Substitutions in a minibinder against an Enterobacterales phage protein

The target is a phage protein from Enterobacterales, and the sequence used here may be a single domain of it. The site spans helices, strands and loops, and mixes many acidic side chains with aromatic and aliphatic ones.

Target sequence: MSITPEFVEYDENGYWAHSKLPYSENGNEIMQWVTENQLEQLCIYMSEDVGESSPLFQSYFIHGNPNVSSWMPTEPAGKEWFIGAIYDSEDGPVCLWLRSSKYQLKERFLKAHREAEKTAYEYFCACDIGEERIHAHEIYQRIRTATRIGG

The binder has 72 residues, forming four helices and a tail rich in arginine and phenylalanine.

Starting binder sequence: MDIRDIRRVMRLFKRALRENRESLSSPESRRRALAALLERLGLAGYYDFFARRFSPERIDHFLRHRRFFFFR

In the starting complex, binder helix 1 runs past the target's F57, Y60 and F61 and an acidic stretch containing D88, E90 and D91. Helices 3 and 4 meet the target around I62 and G64, with helix 4 continuing to N13 and Y15, and the tail reaches the target's Y23, I30, Y87 and L96.

All structures and binding effects described here are computed, and none is measured. Each mutant is made from, and compared with, the parent sequence, meaning the best design up to that point.

1. As a variant of the parent sequence, R67P is a weaker predicted binder. The arginine, in the binder's tail, lies against the target's A17, Y23 and Y87, whereas proline reaches only Y23. The long side chain probably matters as a packing surface for the tyrosines, and proline may also constrain the tail's backbone.

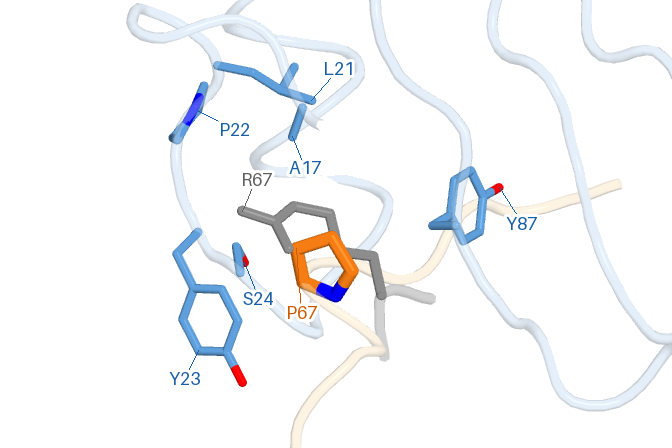
R67P near the target's A17, Y23 and Y87, with the old side chain in gray, the new one in orange and target residues in blue. Only one of the repeated predictions is pictured each time, with dashes for its possible hydrogen bonds; some don't hold up in repeat predictions, and the text doesn't count them.

2. Of the parent sequence and the R53E mutant, the better predicted binder is the parent, by a wide margin. R53, in helix 3, hydrogen-bonds to the backbone of the target's I62 and rests against H63 and G64. The mutant cannot be placed reliably, so its contacts are unknown. Glutamate cannot donate that hydrogen bond, and its charge is likely unwelcome on an acidic target.

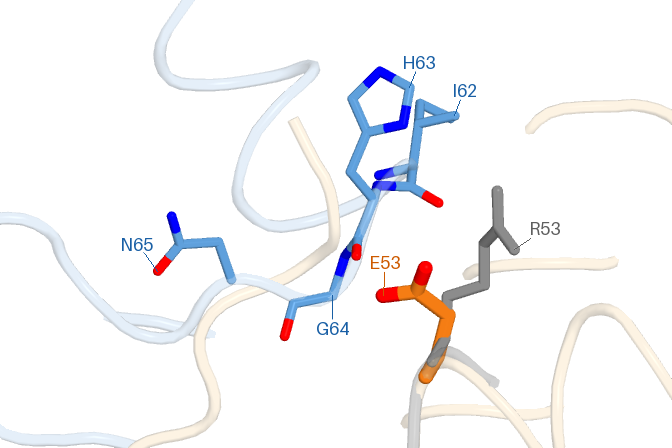
R53E laid onto the earlier design's pose, beside the target's I62, H63 and G64.

3. The H61K mutant and the parent sequence are predicted to bind about equally. In helix 4, the histidine hydrogen-bonds to the target's N13 and lies against Y15, while lysine instead forms a salt bridge with E12. This looks like an even trade of polar contacts, and the parent stays.

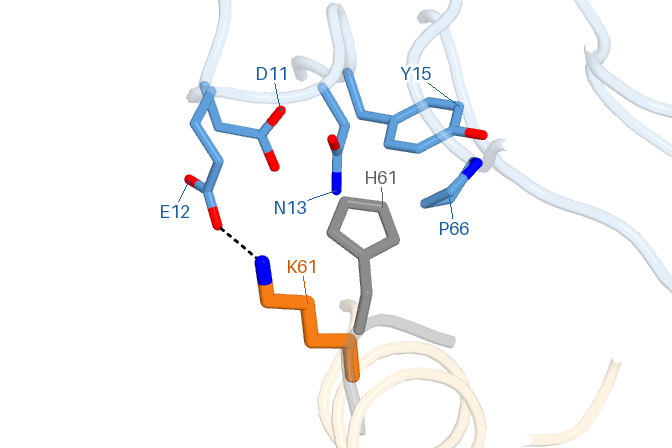
H61K with the target's E12, N13 and Y15.

4. Swapping in F49R, R67P and F71M together is expected to leave a much weaker binder. In the parent, F49 in helix 3 only grazes the target's I62, but F71 in the tail sits among the target's I30, M31, Q41, C43 and L96. The mutant has no trustworthy placement. R67P is already unfavorable alone, and the other two substitutions probably add to the damage, though their shares cannot be separated.

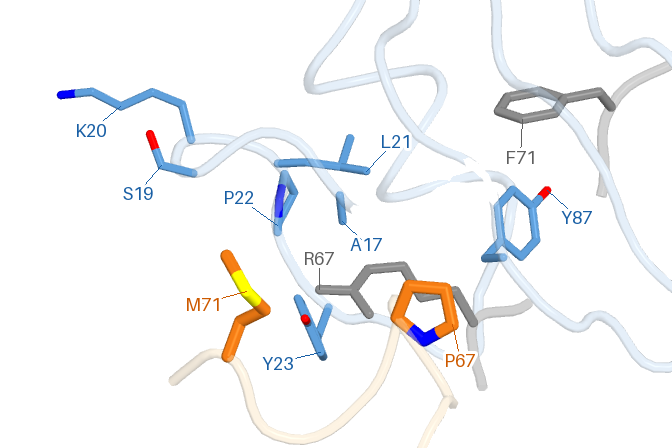
R67P and F71M, with the target's A17, Y23 and Y87 among the residues drawn.

5. As a variant of the parent sequence, K14D is a far weaker binder in the prediction. From helix 1, the lysine forms a salt bridge with the target's D88, hydrogen-bonds to Y60 and the S89 backbone, and lies along E90. No dependable pose emerges with aspartate, which is short and would presumably bring negative charge to a spot arranged to receive an ammonium group.

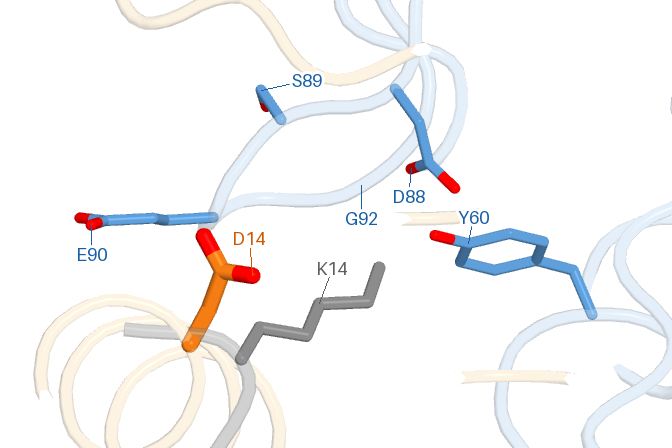
K14D with the target's Y60, D88, S89 and E90.

6. Between the parent sequence and the F69N mutant, the prediction favors neither. This tail phenylalanine only brushes the target's G27, whereas asparagine hydrogen-bonds to Y45 and D91 and touches S89. The binder's F68 also gains contacts, while its R7 leaves the target's F61. The new hydrogen bonds bring no net benefit, perhaps because they replace bonds to water, and F69 stays.

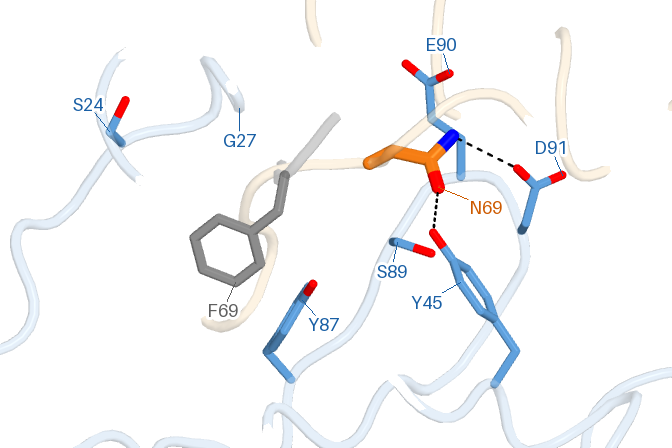
F69N with the target's G27, Y45, S89 and D91.

7. The R7E mutant is predicted to bind more weakly than the parent sequence. R7, in helix 1, hydrogen-bonds to the target's S47 and lies against F61. The mutant's position is uncertain, but a carboxylate is plausibly a poor neighbor for an aromatic ring on an already acidic surface.

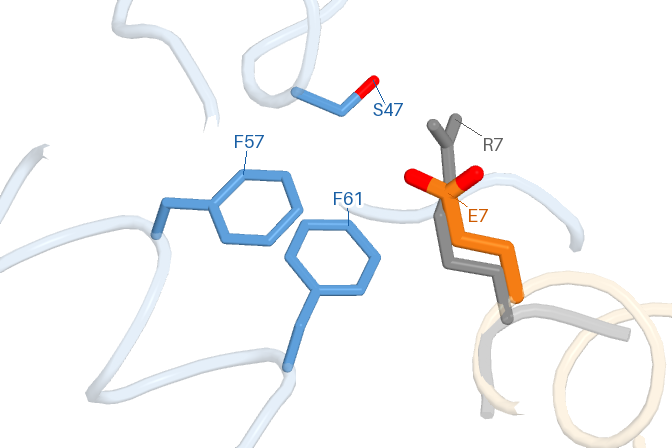
R7E with the target's S47, F57 and F61.

8. Swapping in R58M gives a stronger predicted binder. The arginine in helix 4 hydrogen-bonds to the target's Y60 and the G64 backbone. Methionine gives up these bonds, but still lies against both residues and adds P66. Nearby, the binder's H61 shifts from the target's N13 to a hydrogen bond with D88, and its R67 gains one to the P22 backbone. A flexible nonpolar chain seems to suit this tyrosine, glycine and proline surface better than a charge does. The mutant becomes the parent sequence.

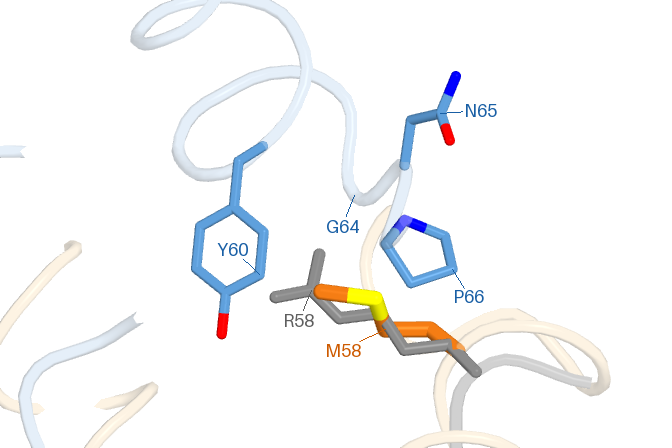
R58M with the target's Y60, G64 and P66.

9. As a variant of the new parent sequence, K14M with R18N and F68L is a weaker computed binder. Methionine keeps none of the lysine's contacts with the target's Y60, D88 and S89. Position 18, also in helix 1, is marginal before and after, and in the tail leucine only skims the target's E25 and N26, where phenylalanine sits firmly. Losing the lysine is the likeliest cause, although this mutant does not isolate it.

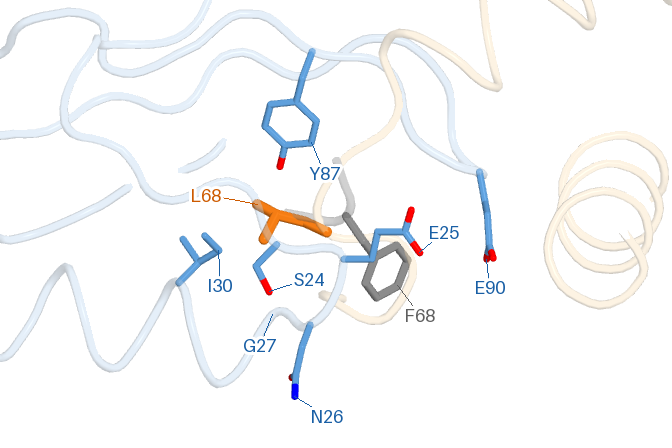
F68L with the target's S24, E25, N26 and G27.

10. Of the parent sequence and the mutant carrying M10T, R53K and H61N, the better predicted binder is the mutant. In helix 1, threonine gives up methionine's contacts with the target's Y60 and F61. K53 hydrogen-bonds to the backbone of the target's F61 instead of I62. N61 exchanges a hydrogen bond to the target's D88 for one to N13, keeping Y15 and P66 alongside. Meanwhile the binder's F62 settles against the target's D88 and S89, and its F49 against I62. The gain may come from this overall reseating, and no single substitution can be credited. All three pass into the parent sequence.

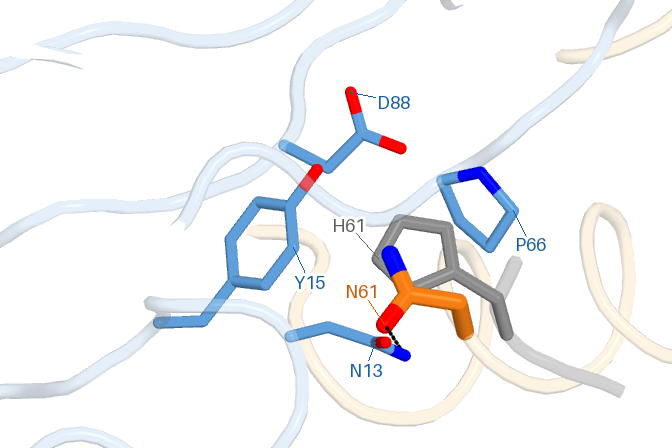
H61N with the target's N13, Y15, P66 and D88.

11. The F62D mutant is expected to bind far more weakly than the parent sequence. The helix 4 phenylalanine covers the target's D88 and S89, and aspartate puts a negative charge right beside D88. The binder's H65 also loses its backbone hydrogen bond with that residue. Repulsion, together with loss of the ring, is the natural explanation.

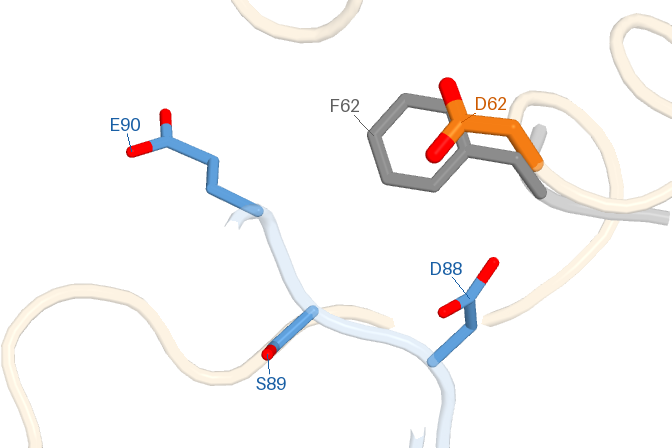
F62D with the target's D88, S89 and E90.

12. Swapping in K14V, R18Q and F68Y leaves a much weaker binder in the model. Valine makes none of K14's contacts. R18, which in this parent forms salt bridges with the target's E25 and E90, is reduced to a glutamine hydrogen bond with E25. F68 now reaches the target's I30, Y87 and L96, but tyrosine retains only E25, perhaps because its hydroxyl fits that nonpolar patch poorly. Any of these losses could contribute.

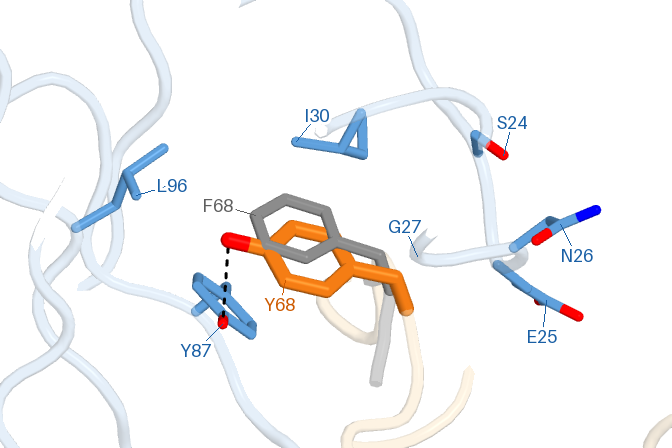
F68Y with the target's E25, I30, Y87 and L96.

13. As a variant of the parent sequence, F62L with H65F and F68W is a weaker predicted binder. Leucine hardly reaches the target's D88. At the end of helix 4, F65 still touches the target's D11, but lacks histidine's hydrogen bond to it, the Y15 contact and the backbone bond with D88. Tryptophan lies against the target's A17 and Y87, away from I30 and L96, and the binder's R66 loses its salt bridge with E25. The tail appears displaced, though the responsible substitution is unclear.

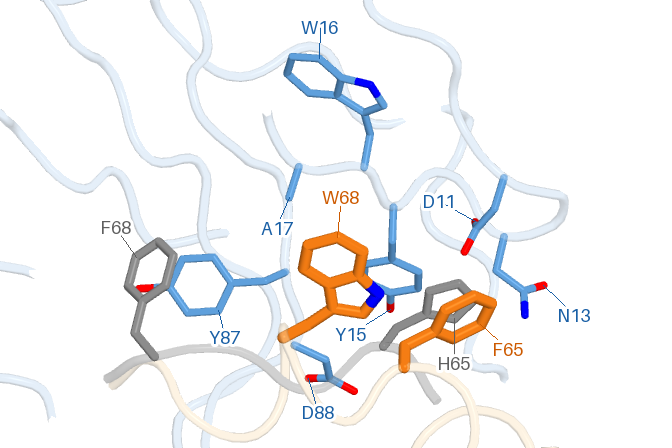
F68W and H65F, with the old binder laid onto the new pose, near the target's D11, Y15, A17, Y87 and D88.

14. Between the parent sequence and the R7L mutant, the prediction favors the mutant. In this parent, R7 still hydrogen-bonds to the target's S47 but no longer lies against F61. Leucine drops the hydrogen bond and restores the ring contact, while the binder's R11 and F68 gain contacts with the target's E90 and C43. Taken with R7E, this suggests that position 7 benefits more from nonpolar surface than from either charge. R7L joins the parent sequence.

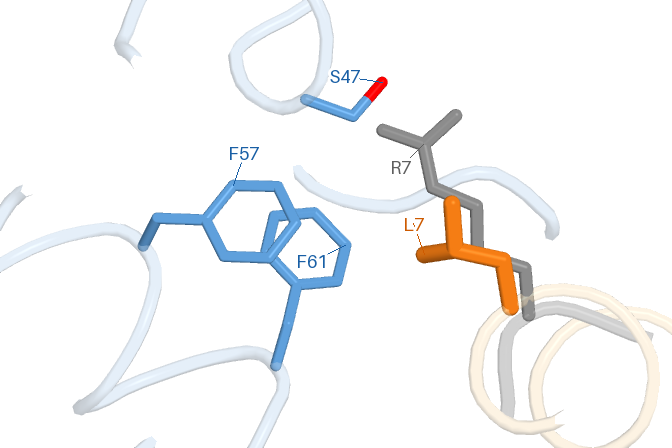
R7L with the target's S47, F57 and F61.

15. The R15K mutant and the parent sequence bind about the same in the calculation. In helix 1, lysine still lies along the target's E90 but lacks arginine's salt bridge to it. The binder's R11, K14 and R18 also surround E90, which may make this one bridge dispensable. The parent keeps R15.

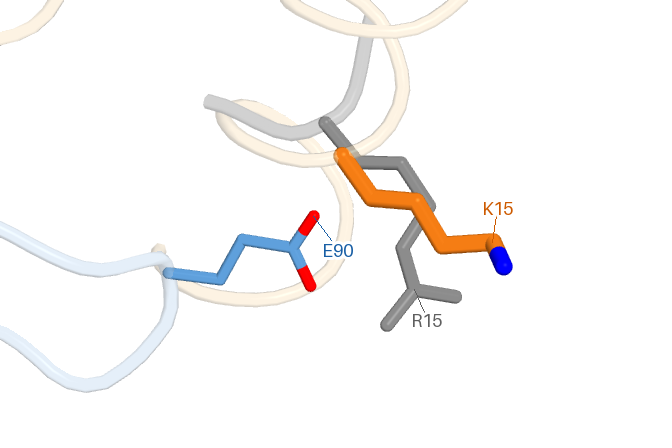
R15K with the target's E90.

16. Swapping in R21P, R31E and E57A is predicted to leave an equally good binder. Proline removes a salt bridge from the loop after helix 1 to the target's E25, and the binder's R18 loses its own bridge there. Position 31 in helix 2 makes no lasting contact either way, and position 57 in helix 4 only grazes the target's P66. These positions seem peripheral, and the parent is unchanged.

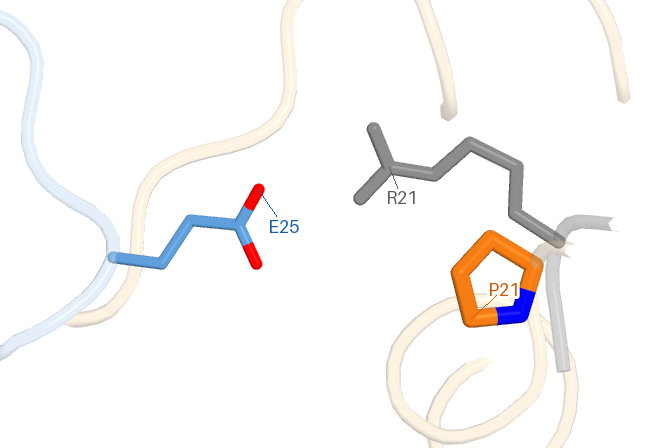
R21P with the target's E25.

17. As a variant of the parent sequence, T10R is a much weaker predicted binder. Threonine scarcely meets the target, while arginine extends to its Y60 and F61. The binder's I3, F49 and K53 lose their contacts with the target's E52, I62 and F61 respectively, although new ones form around I62. Methionine once occupied the same spot, so bulk alone is a doubtful explanation. Crowding a charge between aromatic rings, near the binder's K14, may be the cost.

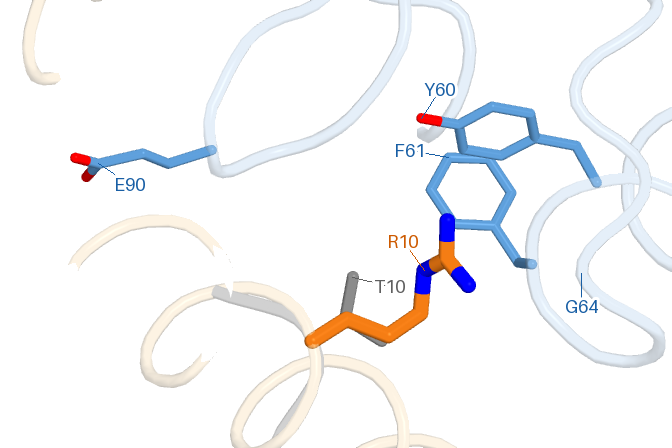
T10R with the target's Y60, F61 and E90.

18. Of the parent sequence and the F62Y mutant, neither is the better predicted binder. Tyrosine covers the target's D88 and S89 just as phenylalanine does, with a few contacts lost at the binder's R18 and F68. The ring appears to be what counts, and the hydroxyl is simply tolerated. F62 stays.

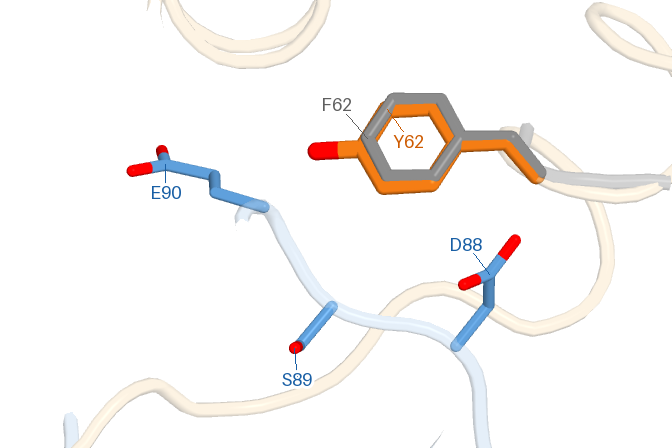
F62Y with the target's D88, S89 and E90.

The best design overall comes from mutant 14 and carries R7L, M10T, R53K, R58M and H61N. It is predicted to bind far better than the starting design, and its interface is modelled with confidence.

Final binder sequence: MDIRDILRVTRLFKRALRENRESLSSPESRRRALAALLERLGLAGYYDFFARKFSPEMIDNFLRHRRFFFFR

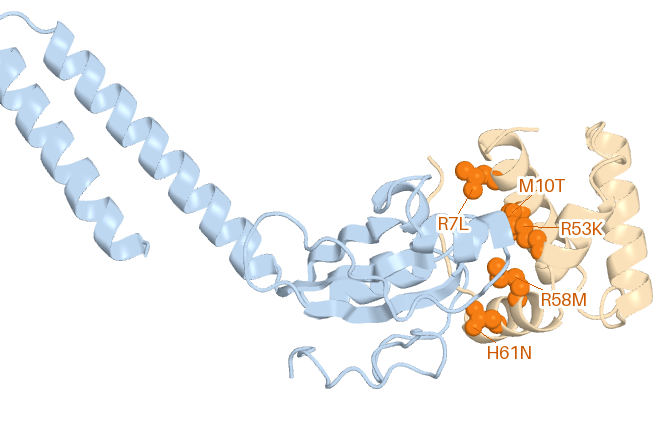
The whole final complex, with the target in pale blue, the binder in pale orange and side chains that differ from the start as orange spheres.

The predictions favor a binder that matches this target patch by patch. For the acidic stretch, they favor lysine at binder position 14, engaging the target's Y60, D88 and S89, flanked by basic residues at 11, 15 and 18. The outer salt bridges from binder positions 15 and 21 appear less important. For the surface formed by the target's Y60, F61, G64 and P66, they favor leucine at binder position 7 and methionine at 58. Threonine at 10, lysine at 53 and asparagine at 61 are favored as a set.

Toward the binder's C terminus, the predictions favor an aromatic ring at 62 over the target's D88 and S89, and a long arginine at 67 against the target's Y23 and Y87. The binder's H65, bonded to the target's D11 and D88, and its F68, against the target's I30, Y87 and L96, also look worth keeping, though neither is tested alone. The substitutions to avoid are acidic residues at binder positions 7, 14, 53 and 62, proline at 67 and arginine at 10. Acidic as the target is, extra positive charge is not favored everywhere, and its aromatic patch is predicted to prefer uncharged partners at binder positions 7, 10 and 58.